Redesigning a minibinder for a Streptomyces ANTAR domain protein

A tryptophan stands out on the target, an ANTAR domain-containing protein from Streptomyces, offering its broad ring in a mostly helical site dotted with arginines, lysines and leucines. Its partner here is a helical minibinder of 84 residues. All structures are computed, and every verdict on binding comes from a calculated interface score, not an experiment.

Target sequence: MAPEGDAVSDAEKPQTEMEQLRQALETRPVIDRAHGVLMATHGCTPGEAWEVLKTASQETNTKLRTVAEEVTETTQGEPLPSEVRKAIQTALASLGKL

Starting binder: MEIKELLKKFDKIIKKLDKLEEKLEGKEEDINFDDLENEFEYIYGELSELGRPEGVEDEKVKKAMKKALKLAEKIQEKLEKILQ

The binder's second helix places Glu49 on that tryptophan, the target's Trp50, and Glu41 between the target's Arg28 and Arg65. Its third helix lies along the target's Met18, Leu21 and Leu25. Each mutant carries swaps in the binder and is compared with the template, the best design so far.

The mutant R52Y with E73D is far inferior by the score. In the template, binder Arg52 rests on the target's Pro46, while Glu73 has no consistent partner. The mutant cannot be placed reliably, so the contacts do not reveal which swap is responsible.

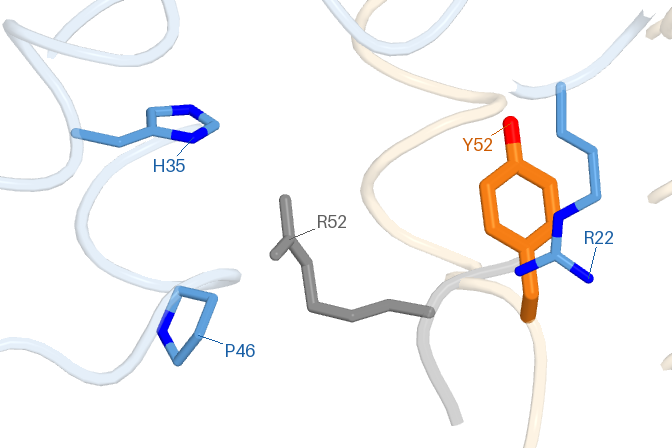
R52Y overlaid on the template's pose near target Arg22, His35 and Pro46, with the old side chain gray, the new one orange and target residues blue. These views use one predicted model apiece and draw its polar contacts as dashes; some don't hold up in repeat predictions, and the text doesn't count them.

Combining Y42T, Y44W, L69Y and K70I gives a far inferior score, with no dependable pose. Binder Tyr42 normally lies against the target's Lys54, Ser57, Gln58 and Leu64, while Tyr44 and Leu69 cover target Leu25; Lys70 has no regular contact. Threonine may be too small for the first patch, and the larger rings may crowd the second.

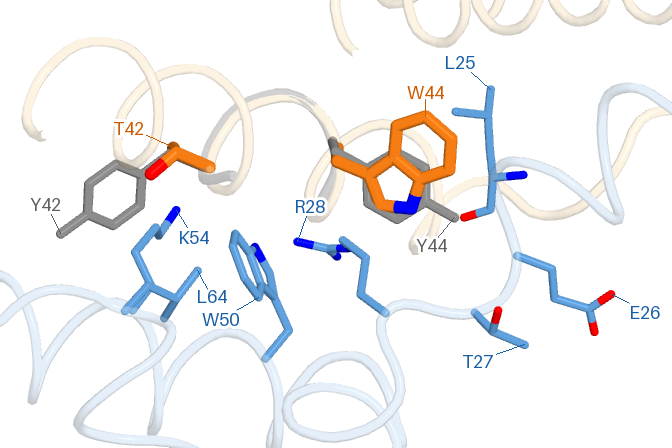
Y44W and Y42T overlaid on the template's pose, with target Leu25, Arg28, Trp50, Lys54 and Leu64.

With D34E and E46D, the mutant is far superior by the score and becomes the template. Binder Asp34 only grazes the target's Lys63, but glutamate, one carbon longer, forms a salt bridge with it. At binder position 46, the shorter aspartate keeps the bridge to target Lys54 and adds a hydrogen bond to Trp50. Both plausibly put an unchanged charge at a better distance.

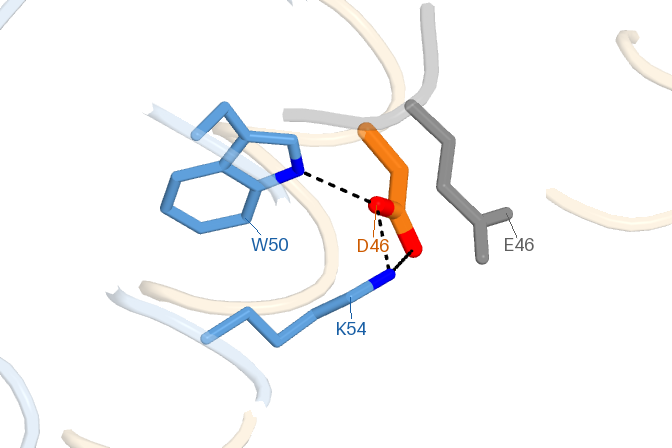
E46D beside target Trp50 and Lys54.

E41Q with L69E is inferior by the score. Binder Gln41 still hydrogen-bonds to the target's Arg28 but, being neutral, gives up the bridges to both arginines. Binder Glu69 leaves target Ala24 and Leu25, which leucine covered. The pose shifts, and although binder Asp35 gains target Lys63, Tyr44 and Leu47 also come off Leu25. Uncovering that leucine is a likely cost.

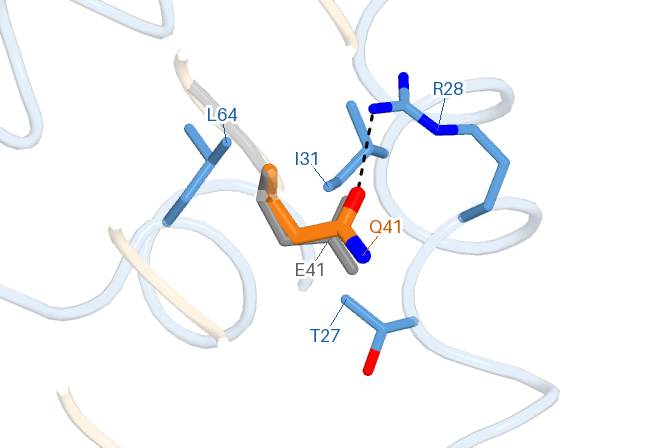
E41Q with target Thr27, Arg28, Ile31 and Leu64, the old binder overlaid on the new pose.

E41M and P53Y leave the score about level, so the template stays. Binder Met41 trades its salt bridges for packing against the target's Ile31, Leu64 and Arg65, and loop position 53 keeps its backbone hydrogen bond to target Arg22. Binder Glu37 now bridges to Arg65, and Asp35 takes over Lys63 from Glu34. Packing and neighbouring acids apparently can make up for the missing charge.

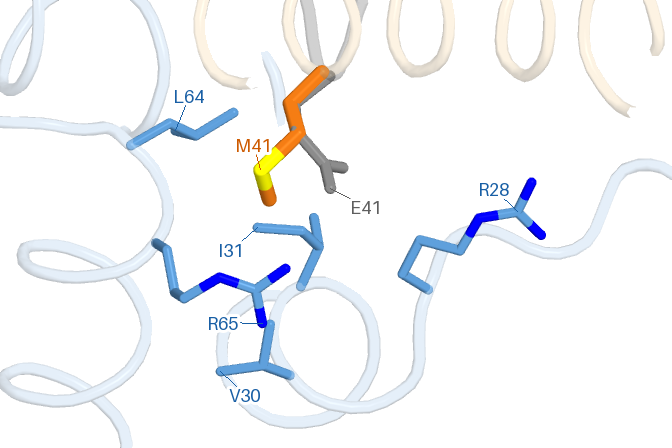
E41M among target Arg28, Val30, Ile31, Leu64 and Arg65.

G51A, K62L and L69V together are superior by the score and are carried forward. Binder Ala51 retains the backbone hydrogen bond to the target's Arg22, and alanine generally steadies a helix better than glycine. Binder Leu62 stays against target Glu17 and Met18, without lysine's salt bridge. Binder Val69 touches target Leu21 and Leu25, where leucine touched Ala24 and Leu25. This stretch seems to suit nonpolar side chains, though no swap can be credited alone.

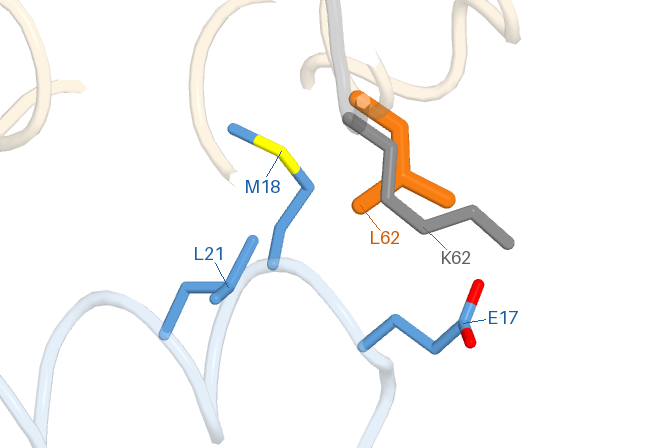
K62L beside target Glu17, Met18 and Leu21.

The score for Y44E with E73A is far inferior. Binder Tyr44 lies on the target's Leu25 and Arg28 and hydrogen-bonds to the backbone of Glu26; glutamate holds none of these. Binder position 73 loses only a faint touch on target Ala24. The binder shifts, breaking its Glu41 bridge to target Arg28, which suggests that the ring helps set the pose.

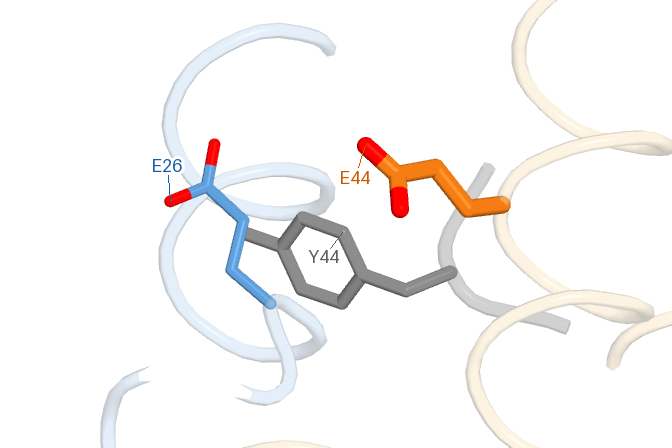
Y44E near target Glu26, the old binder overlaid on the new pose.

Pairing E41L with Y42Q also proves far inferior by the score. Binder Leu41 merely brushes the target arginines that glutamate bridged. Binder Gln42 hydrogen-bonds to target Gln58 but loses tyrosine's broad packing and its bond to Ser57. Two neighbouring anchors weaken at once, probably more than one new hydrogen bond can repay.

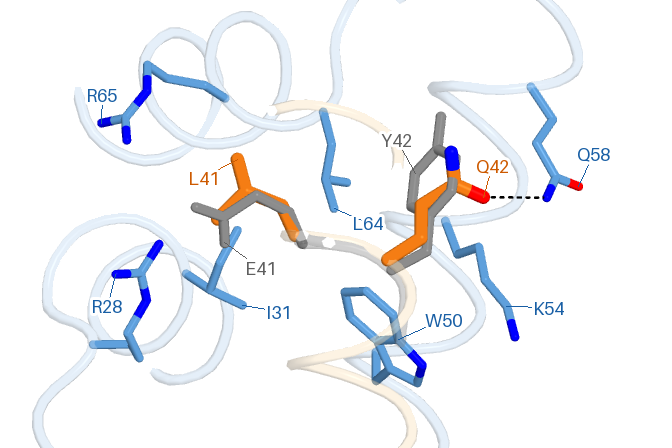
Y42Q and E41L with target Arg28, Lys54, Gln58, Leu64 and Arg65.

A mutant bearing E41R, L47F, A51D and K66A is far inferior by the score and finds no reliable pose. Binder Arg41 would bring positive charge between two target arginines, so repulsion is a reasonable suspect. The other swaps alter binder residues that met the target's Leu25, Arg22 and Leu21, respectively, and could also contribute.

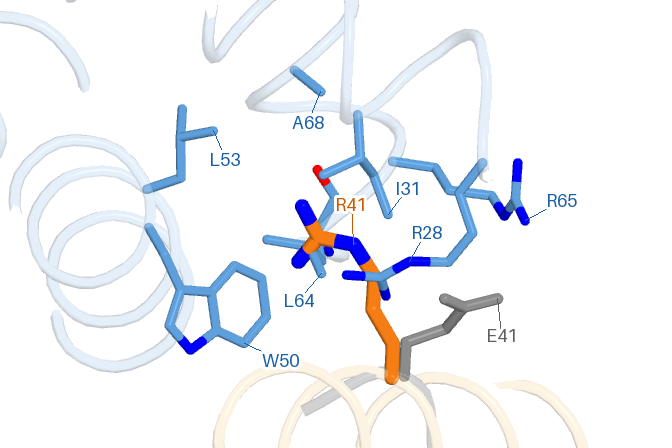
E41R overlaid on the template's pose, among target Arg28, Ile31, Trp50, Leu64 and Arg65.

E41M, Y42H, D46T and L47P yield a far inferior score and an uncertain placement. Methionine at binder position 41 was tolerated earlier, which points toward the other swaps. Histidine shrinks the ring at 42, threonine removes the charge facing target Lys54, and proline probably distorts the helix where Leu47 met target Leu25.

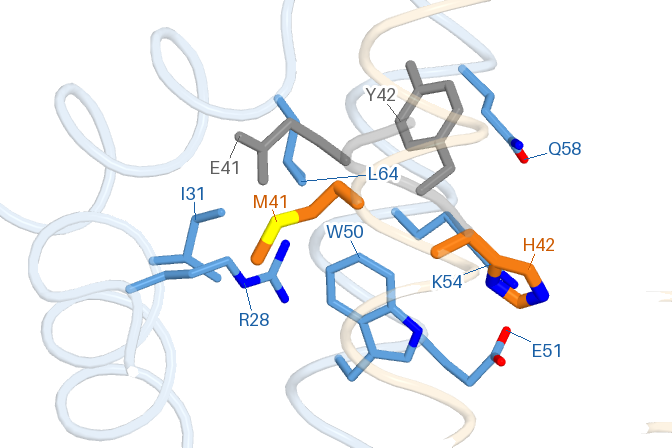
E41M and Y42H overlaid on the template's pose, with target Arg28, Trp50, Lys54, Gln58 and Leu64.

By the score, E34D with Y44F and G45Q is far inferior. Binder Asp34 again falls short of a bridge to the target's Lys63. Binder Phe44 keeps its packing on target Leu25 and Arg28 but lacks the hydroxyl, and the bond to Glu26 disappears. Binder Gln45 presses on target Trp50, which glycine hardly reached. The lost polar contacts may outweigh that gain, or glutamine may crowd the site.

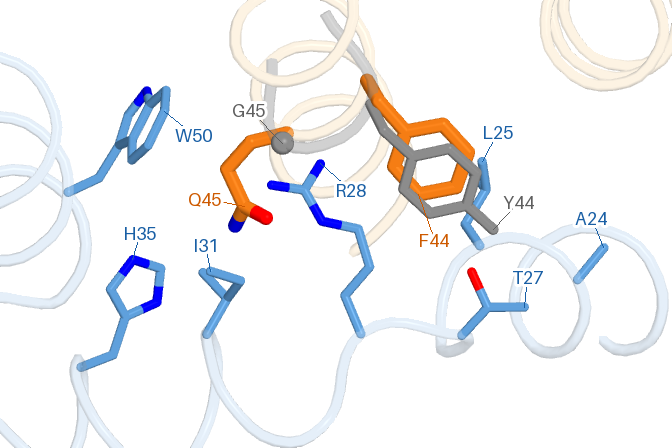
Y44F and G45Q with target Leu25, Arg28, Ile31, His35 and Trp50.

E34N and E49R make a mutant far inferior by the score. Neutral Asn34 on the binder forfeits the bridge to the target's Lys63. Binder Arg49 rests on target Gly47 and Trp50 just as glutamate did, although binder Arg52 leaves target Pro46. The missing bridge echoes the previous mutant, but added positive charge could matter too.

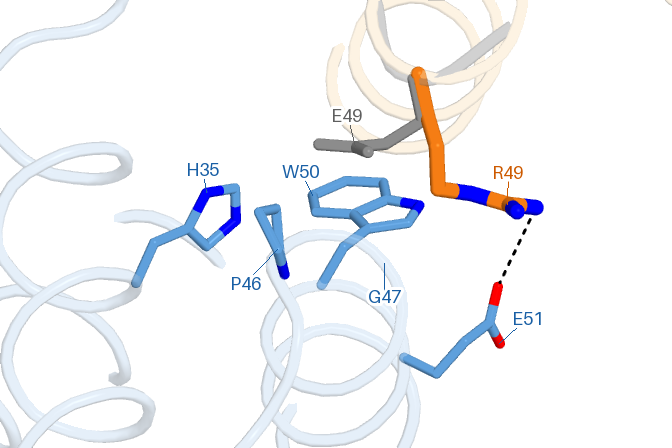
E49R beside target His35, Pro46, Gly47, Trp50 and Glu51.

The set E41Y, Y44I, G45W and M65V is far inferior by the score, leaving no trustworthy pose. It removes the binder's acid between the arginines and its ring on target Leu25, and shortens Met65, which spanned target Met18, Leu21 and Arg22. Tryptophan may also be too bulky where binder Gly45 faced target Trp50.

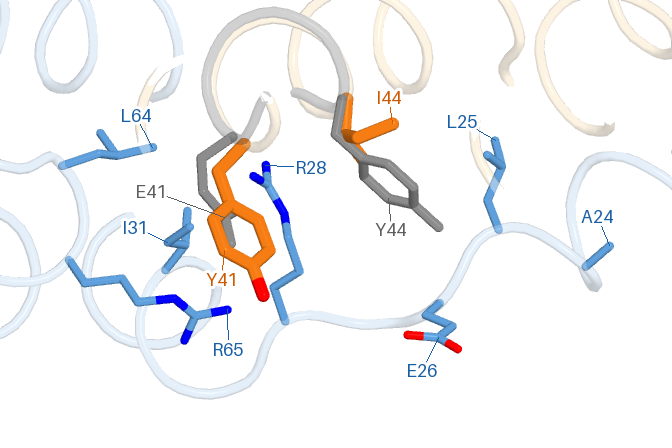
E41Y and Y44I overlaid on the template's pose, with target Leu25, Glu26, Arg28, Leu64 and Arg65.

For Y44H, L47H, R52L and K66I, the score is again far inferior and the pose unresolved. Both binder residues that become histidine had covered the target's Leu25, and polar rings plausibly suit it less well. Binder Arg52, beside target Arg22 and Pro46, and Lys66, on target Leu21, change too, so the cause stays open.

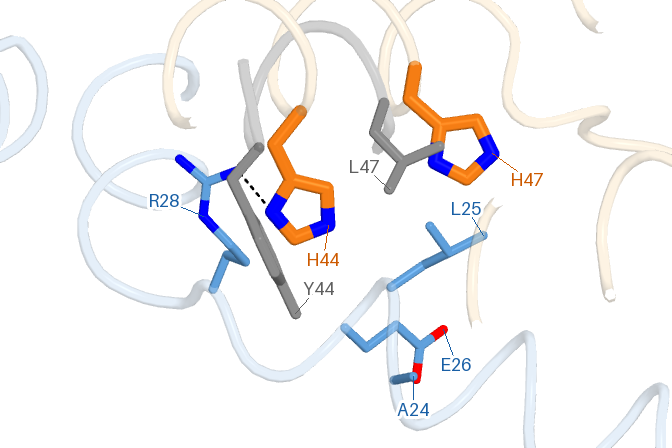
Y44H and L47H near target Ala24, Leu25, Glu26 and Arg28.

N38Y alongside E41L is far inferior by the score, without a credible placement. Binder Asn38 sits against the target's Lys63 and hydrogen-bonds to the backbone of Leu64, a close fit that tyrosine may be unable to copy. Leucine also removes the arginine bridges at binder position 41, so either swap could be costly.

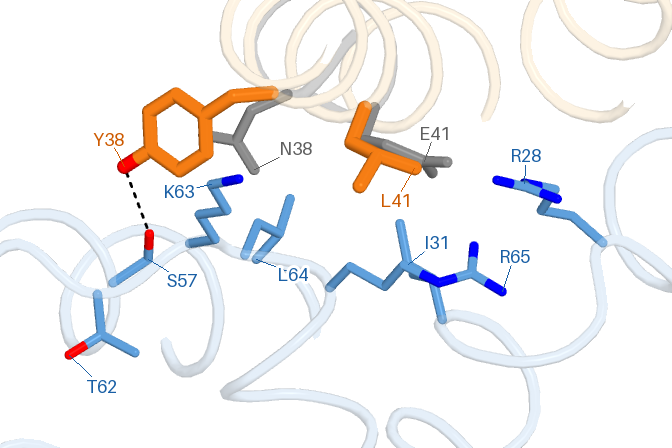
E41L and N38Y overlaid on the template's pose, with target Arg28, Ser57, Lys63, Leu64 and Arg65.

E41D, L47A, P53A and Q76E produce a superior score, and this mutant becomes the template. Binder Asp41 keeps both arginine bridges, though not the backbone hydrogen bond, and Ala47 still touches target Leu25. Binder Glu76, where glutamine only skimmed target Glu26, bridges to Arg28. Binder Glu37 also gains target Arg65, and Ser48 bonds to the backbone of target Leu25. These gains seem to outweigh Ala53's lost bond to target Arg22 and reduced packing on target Pro46, Glu17 and Met18.

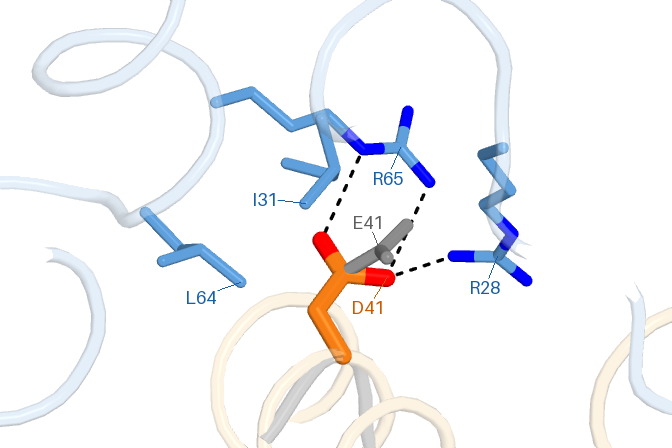
E41D with target Arg28, Ile31, Leu64 and Arg65.

That mutant is the best design overall, far superior to the start by the score and with a confidently predicted interface. It carries D34E, E41D, E46D, L47A, G51A, P53A, K62L, L69V and Q76E.

Final binder: MEIKELLKKFDKIIKKLDKLEEKLEGKEEDINFEDLENEFDYIYGDASELARAEGVEDEKVLKAMKKAVKLAEKIEEKLEKILQ

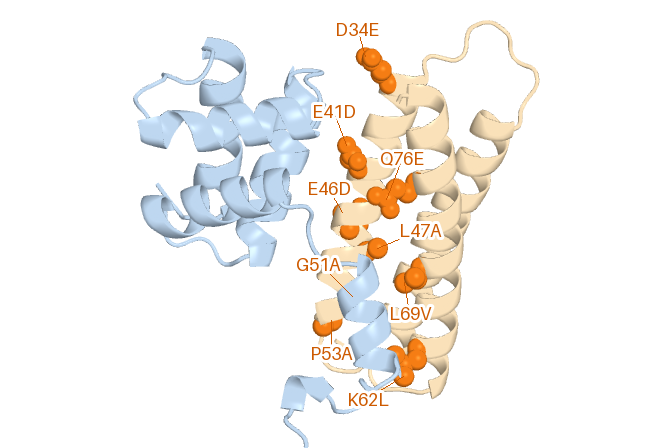
The whole final complex, with the target pale blue, the binder pale orange and side chains that differ from the start as orange spheres.

For this target, the predictions favor acids of suitable length facing its basic residues: binder Glu34 for Lys63, Asp46 for Lys54 and Trp50, Asp41 for both Arg28 and Arg65, and Glu37 and Glu76 supporting those arginines. They favor keeping binder Asn38 against the target backbone and tyrosines at 42 and 44, where each supplies packing and hydrogen bonding. The target's Met18, Leu21 and Leu25 are best covered by modest nonpolar side chains, such as binder Ala47, Ala51, Leu62, Met65 and Val69.

Because the swaps came in groups, the cautions are inferences. The predictions argue against replacing either tyrosine, leaving target Lys63 without an acid, or putting charge against target Leu25. They also discourage arginine at binder position 41 or 49, bulk at 38 or 45, and proline within the second helix.